The starting design is an 86-residue helical minibinder that lays its second and third helices against 30S ribosomal protein S8 from a Candidatus Aenigmatarchaeota archaeon.

Target: MSRDTLGEGLTKIRNAENAGHKKCVVKGSKLLKAVLEVMQRYGYVGDLKVIESVPKLIEVELLGKINYCKAIKPRFSVGKNEFVKYEKRFLPGSDIGILIVSTSKGIMSHHEAKKLGIGGKLLAYVY

Starting design: DEEELEGLSPAELRRERRFVARHMRRAVENYRSLLRLIRAQARREGRGEAARRSFRRRVRMVTRAFINRYRQALRRYRRLERLLRQ

Structure prediction before any mutation:
Amino acid sequence: MSRDTLGEGLTKIRNAENAGHKKCVVKGSKLLKAVLEVMQRYGYVGDLKVIESVPKLIEVELLGKINYCKAIKPRFSVGKNEFVKYEKRFLPGSDIGILIVSTSKGIMSHHEAKKLGIGGKLLAYVY
Amino acid sequence: DEEELEGLSPAELRRERRFVARHMRRAVENYRSLLRLIRAQARREGRGEAARRSFRRRVRMVTRAFINRYRQALRRYRRLERLLRQ
Repeated sequence: MSRDTLGEGLTKIRNAENAGHKKCVVKGSKLLKAVLEVMQRYGYVGDLKVIESVPKLIEVELLGKINYCKAIKPRFSVGKNEFVKYEKRFLPGSDIGILIVSTSKGIMSHHEAKKLGIGGKLLAYVY
Repeated sequence: DEEELEGLSPAELRRERRFVARHMRRAVENYRSLLRLIRAQARREGRGEAARRSFRRRVRMVTRAFINRYRQALRRYRRLERLLRQ
């Protein structure tokens, strides 16, 4: 079975946030860390502390600001003019929450991708 | 984590219970704030049937997330109360 570090990590974060934990430790990967950095930029999580262990871990400060988050499966390819379709599918409003997208210029929010005029592959959503 | 809580002193358990209670109050406040935003957006979108369906879907989405959060926090709160009564 393949491992889904992004999906498992976001599920653990959502459950810990819901239960009222102050922090959450997840298995680290480059992809998950990049997604968490976008979430941090938008205020959904606090400090991220990488723990250099085997396996690598990330300690995530929880702020009580995540109502819901999940990895998107499959990772839909989205053109630069197609984001509204997925905003309506995954987010509760046009300015509520973010889609997190893998683009040729890095992992970013759909807002940032729209400003750059580029599409990508959907990774996750948070609101 | 239930095992995490079993190692706490009564004073630590009471502090954690207060923290979880505060978290639950915040969850209600956040939910109410999300509903206000959704209602404001719906007013701008007009009265059509598609707009009404979209509004109802958005309300269901945030309500389901809130209920899941509130239930998980309440289970932790009730666990703390049980431990304090031992």

Binder residues H23, R69 and Q72 gather around target N18. Farther along, L37, R58, M61 and V62 cover a largely nonpolar patch that includes target P92, I96 and Y127. Below, target residues are marked as such, and all others belong to the binder.

Every structure and binding effect here is computed, not measured. Each design is built from and compared with the reference, the best design so far, initially the starting one.

## Design 1

Q: What does M61Y do in the third helix?

A: It scores far below the reference. Methionine lies against target F90, L91, P92 and Y127, whereas tyrosine keeps only Y127. A flexible chain probably follows this surface better than a rigid ring.

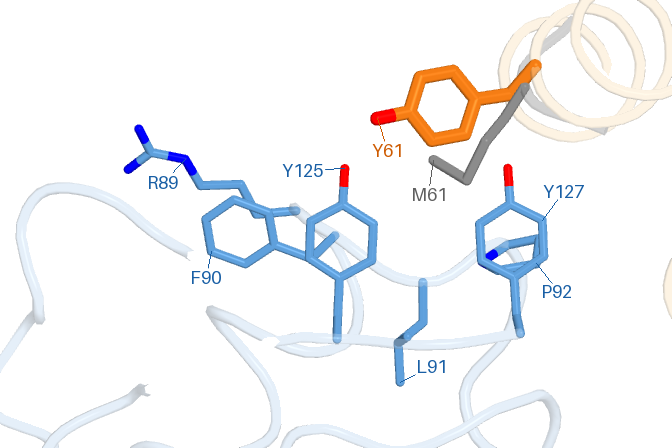
M61Y near target F90, L91, P92 and Y127, with the old side chain gray, the new one orange and target residues blue. These views use one predicted model apiece and draw its polar contacts as dashes; some don't hold up in repeat predictions, and the text doesn't count them.

## Design 2

Q: How does H23N/I38N/R57A/R58F fare?

A: It is predicted to be strongly deleterious. H23 and R57 hydrogen-bond to the target backbone in the reference, and R58 rests on target P92. The mutant cannot be placed reliably, so the cause stays open.

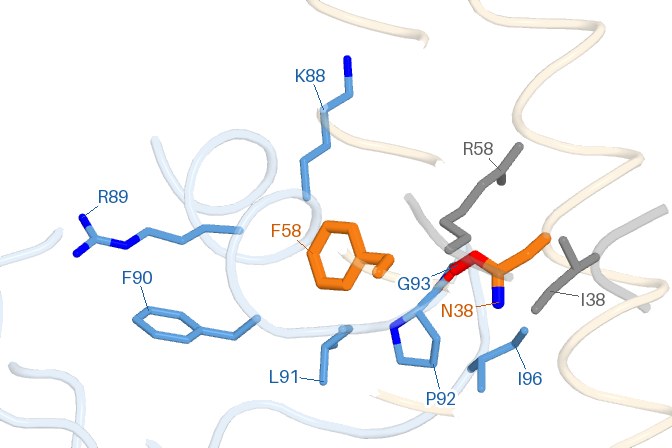
R58F and I38N near target P92 and I96.

## Design 3

Q: What follows from P10R/Q41K/Q72N/A73L?

A: The design scores far lower, and its binding position is uncertain. Of the replaced residues, only Q72 makes substantial contact, with target N18, but that does not establish it as the cause.

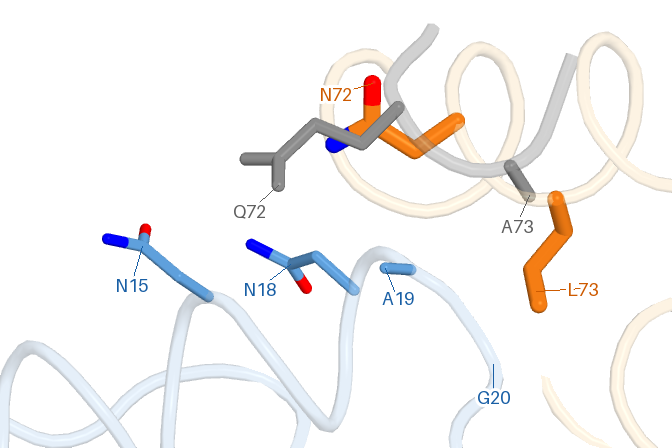
Q72N and A73L near target N18 and A19.

## Design 4

Q: R69K exchanges one positive side chain for another. What happens?

A: It scores above the reference and replaces it. Lysine gives up arginine's hydrogen bond to target N18 but stays against that residue and still bonds to the target I66 backbone. Meanwhile, N30 gains a hydrogen bond to target N67, and Q41 engages target G93 and S94. The slimmer side chain may let the helices settle better.

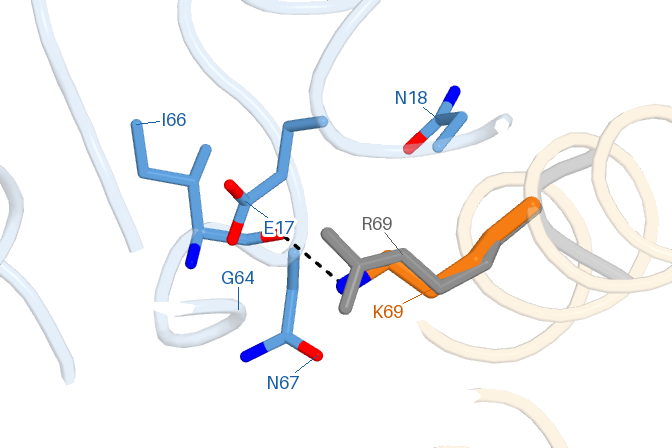
R69K near target N18, I66 and N67.

## Design 5

Q: What is the effect of E16D/L34F/R57M/A65V?

A: The predicted effect is strongly deleterious. D16 forms a salt bridge with target K22, and F34 and V65 both reach target N67 and Y127. However, M57 loses arginine's bonds to the target K88 and R89 backbone, and H23 and N30 lose hydrogen bonds too. Added bulk may not repay those losses.

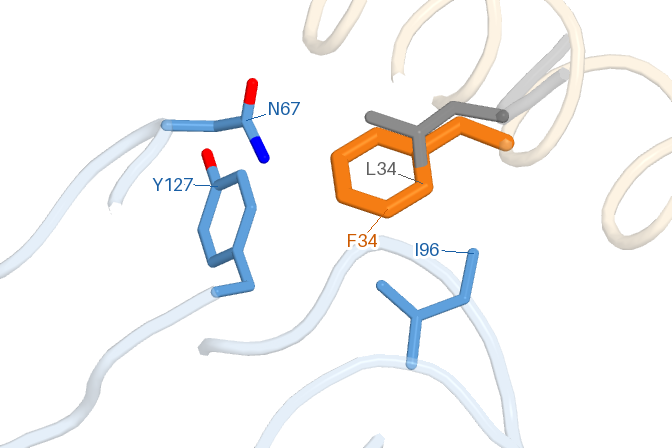
L34F near target N67, I96 and Y127.

## Design 6

Q: Where does D1Y/F19Y/H23R/K69Y land?

A: Far below the reference, with no dependable docking. Replacing H23 and K69 together may remove the hydrogen bonds that position the binder around target N18, though no mutation is isolated.

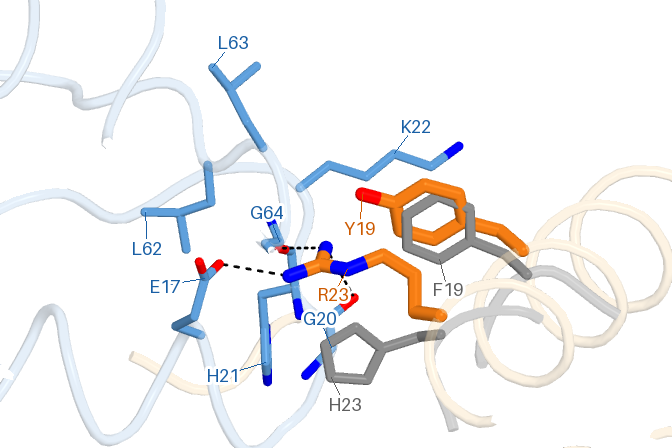
H23R and F19Y near target E17, G20 and K22.

## Design 7

Q: How does H23F/K69R/Q72R/A73L compare?

A: It scores much lower. R69 gains a salt bridge with target E17, L73 meets target N18 and A19, and F23 spreads toward target L62 and L63. Yet phenylalanine cannot make histidine's bonds to the target E17 and N18 backbone, a plausible cost.

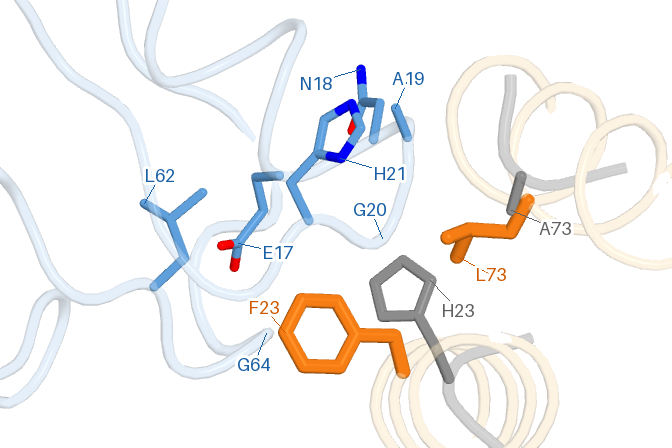
H23F and A73L near target E17, N18, A19 and G20.

## Design 8

Q: What does D1H/L37V/Q41M/A65S bring?

A: A large predicted loss. V37 still reaches target I96, but M41 lacks glutamine's hydrogen bonds to target S94, and S65 loosens the contact with target Y68. Either loss could contribute.

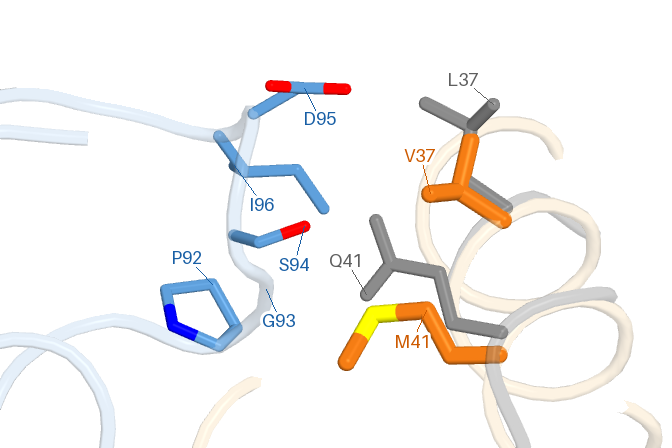
Q41M and L37V near target G93, S94 and I96.

## Design 9

Q: What is predicted for V62I/K69R/Q72N/R76I?

A: The combination is strongly deleterious in the model. I62 stays on target P92, but N72 and I76 disengage from the target N18–A19 region. As in design 7, arginine's return at 69 accompanies loss of the bond between N30 and target N67.

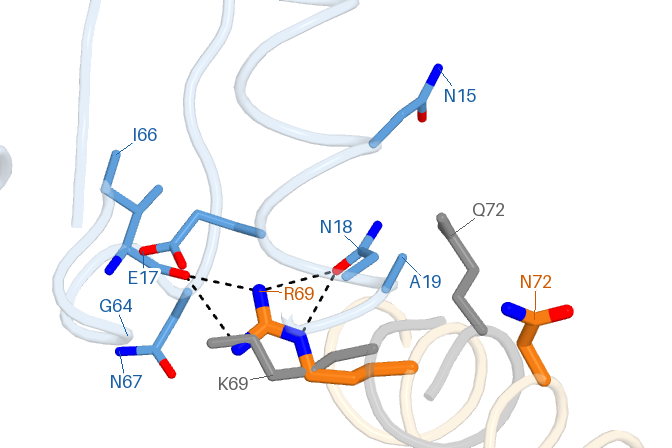
K69R and Q72N near target E17, N18, A19 and I66.

## Design 10

Q: How does F19Y/R58K/V62I/R76W perform?

A: It scores below the reference. K58 and I62 keep target P92, and Y19 adds target G20. W76 shifts from target A19 to H21, and Q72 also leaves target A19, which may account for the decline.

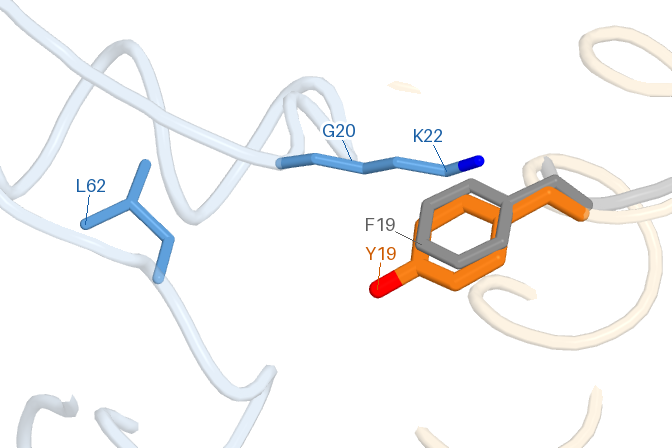
F19Y near target G20 and K22.

## Design 11

Q: What comes of R57Y/R58H/N68Q/K69E?

A: It scores far below the reference, although Y57 and H58 both hydrogen-bond to the target backbone. E69 loses lysine's bond to target I66. A carboxylate cannot donate to a backbone carbonyl and may also be repelled by target E17.

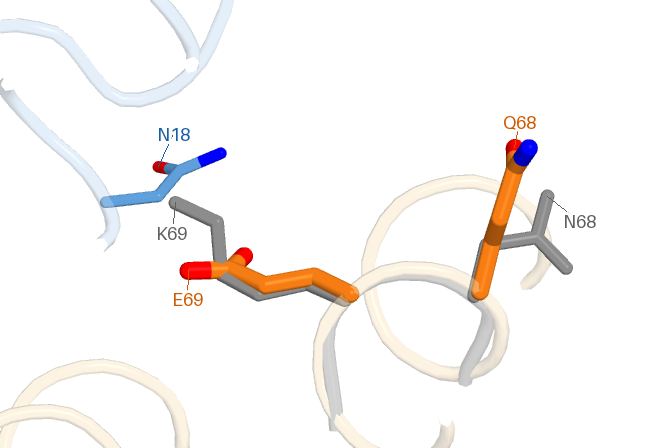
K69E and N68Q near target N18, with the old binder laid onto the new pose.

## Design 12

Q: What does L34M do alone?

A: It is predicted to be deleterious. Methionine keeps target I96 and adds target N67, while N30 loses its hydrogen bond to that same residue, perhaps through crowding. New bonds from K69 to target E17 and G64 apparently do not compensate.

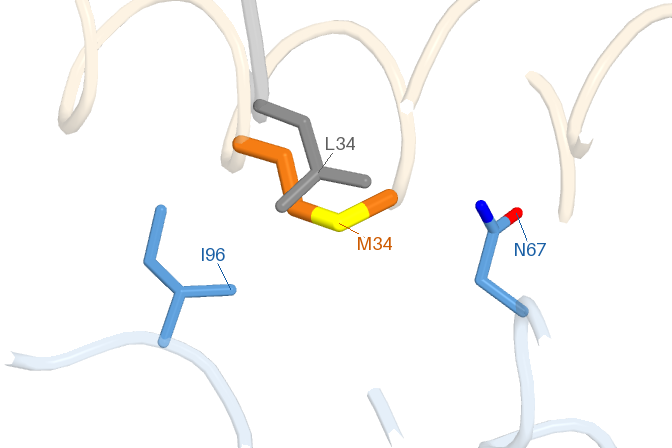
L34M near target N67 and I96.

## Design 13

Q: How does E4L/E16M/V20K/R76E turn out?

A: It scores lower. K20 gains hydrogen bonds to the target A19 and G20 backbone, but E76 only grazes target A19, and L4 and M16 make no lasting contact. N30 again loses its bond to target N67, possibly part of the cost.

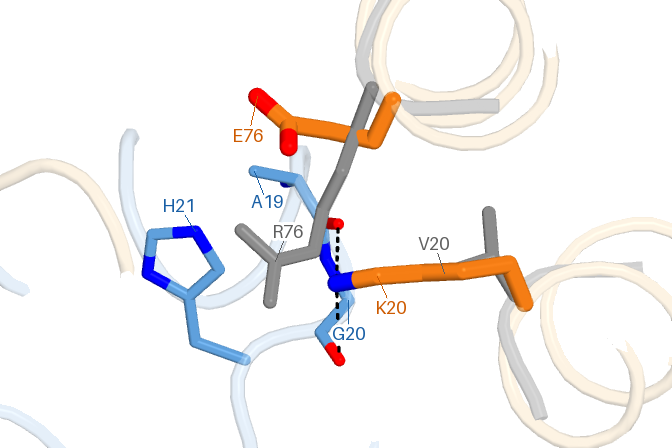
R76E and V20K near target A19, G20 and H21.

## Design 14

Q: What results from F19Y/N30S/L34M/Q72A?

A: This set is predicted to be beneficial and becomes the reference. Y19 keeps target K22, A72 keeps target N18 and A19, and K69 adds a backbone bond to target G64. S30 hydrogen-bonds to target N67 even with M34 against it. The shorter serine may make room for a methionine that was unfavorable alone, but no single mutation can be credited.

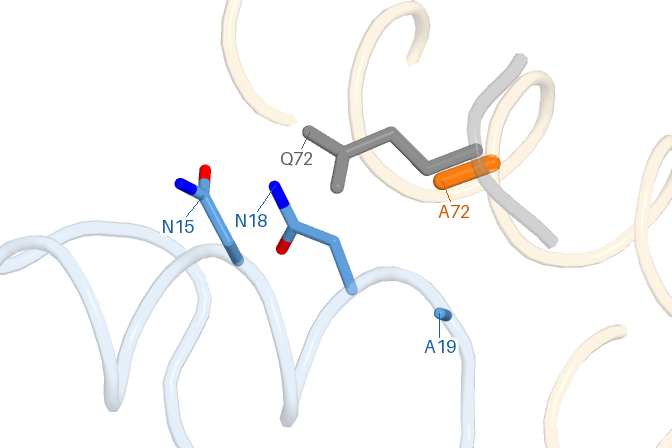
Q72A near target N18 and A19.

## Design 15

Q: What does R26V/K69N/A72L/R76T change?

A: The design scores far below the new reference. V26 meets target K65 and T76 bonds to the target A19 backbone, but N69 loses lysine's bonds to target G64 and I66, probably for lack of reach. H23 also loses its bond to target N18.

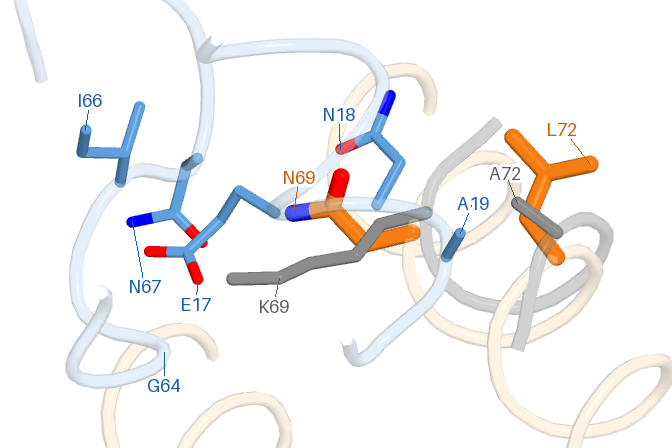
K69N and A72L near target N18, A19, G64 and I66.

## Design 16

Q: What happens with H23E alone?

A: It is predicted to be strongly deleterious. Histidine bonds to the target E17 and N18 backbone and leans on target G20, while glutamate only skims the surface. The site likely needs a well-placed hydrogen-bond donor.

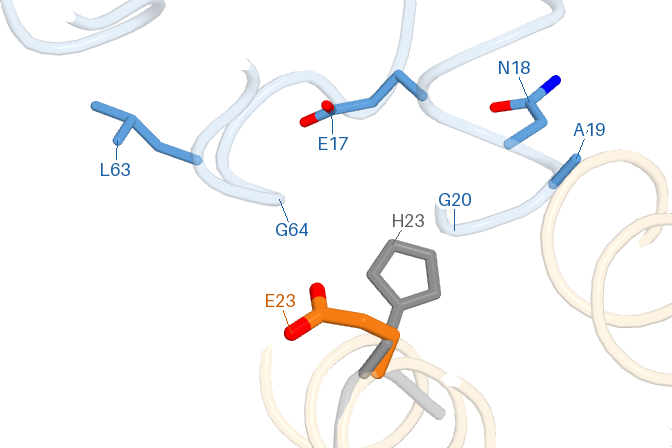
H23E near target E17, N18 and G20.

## Design 17

Q: How does E16R/I38L/Q41Y/A72L score?

A: Far below the reference. Y41 loses glutamine's contact with target G93 and its bond to target S94, while L38 and M34 both leave target I96. L72 keeps alanine's contacts, so the damage may lie mainly around target S94 and I96.

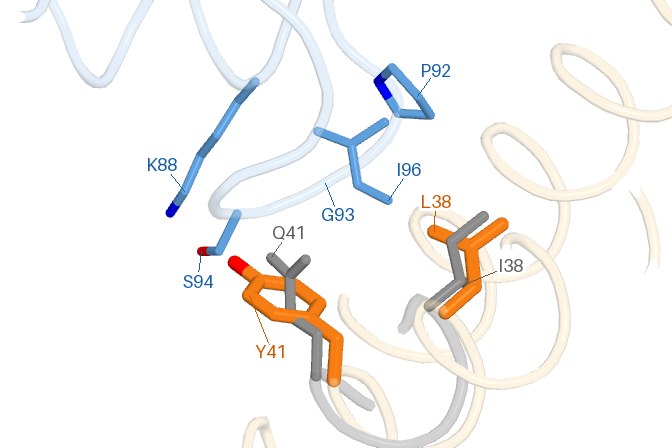
Q41Y and I38L near target P92, G93, S94 and I96.

## Design 18

Q: What does a hydroxyl do in A72S?

A: It is predicted to be neutral, and the reference stays. Serine remains against target N18 and trades nonpolar contact with target A19 for a backbone hydrogen bond. The bond may only offset the cost of shedding water.

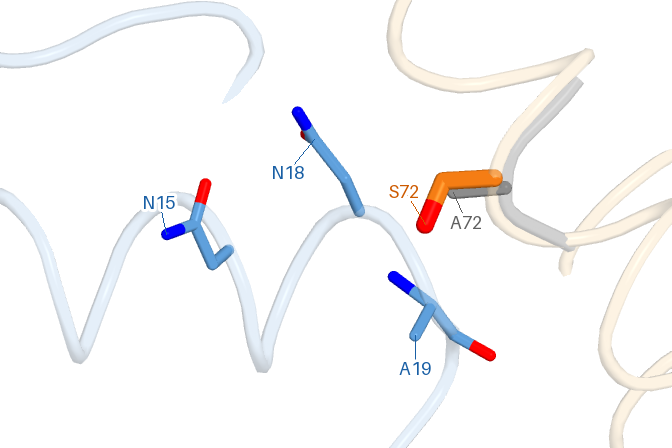
A72S near target N18 and A19.

## The best design

Design 14 is the best overall, carrying F19Y/N30S/L34M/R69K/Q72A. It scores above the start, and its interface is predicted with confidence.

Final design: DEEELEGLSPAELRRERRYVARHMRRAVESYRSMLRLIRAQARREGRGEAARRSFRRRVRMVTRAFINKYRAALRRYRRLERLLRQ

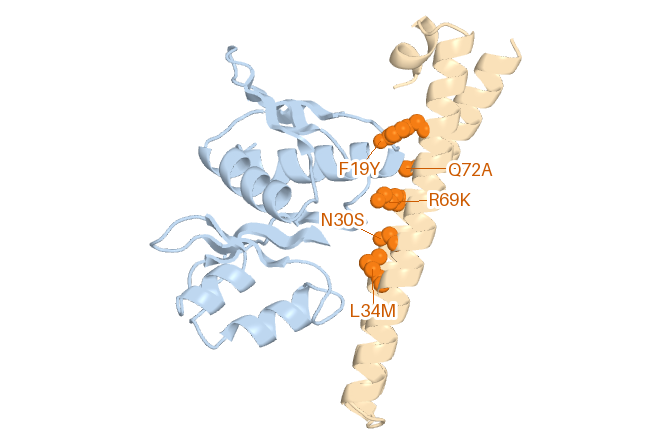
The final complex, with the target pale blue, the binder pale orange and side chains that differ from the start as orange spheres.

## What this target wants

Around target N18, the predictions favor side chains that donate hydrogen bonds to exposed backbone: histidine at 23 for target E17 and N18, and lysine rather than arginine at 69 for target G64 and I66. At 72, alanine and serine serve about equally.

Over target P92, I96 and Y127, they favor flexible methionine at 61, supported by L37, I38, V62 and the chain of R58. Q41 and R57 border this patch with backbone hydrogen bonds, though their value is inferred only from combined mutations. Near target N67, M34 appears in the best design with S30 but is unfavorable when introduced alone beside N30.

The clearest things to avoid are glutamate at 23 and tyrosine at 61. More broadly, the predictions tend to disfavor trading established hydrogen bonds for extra bulk or peripheral salt bridges.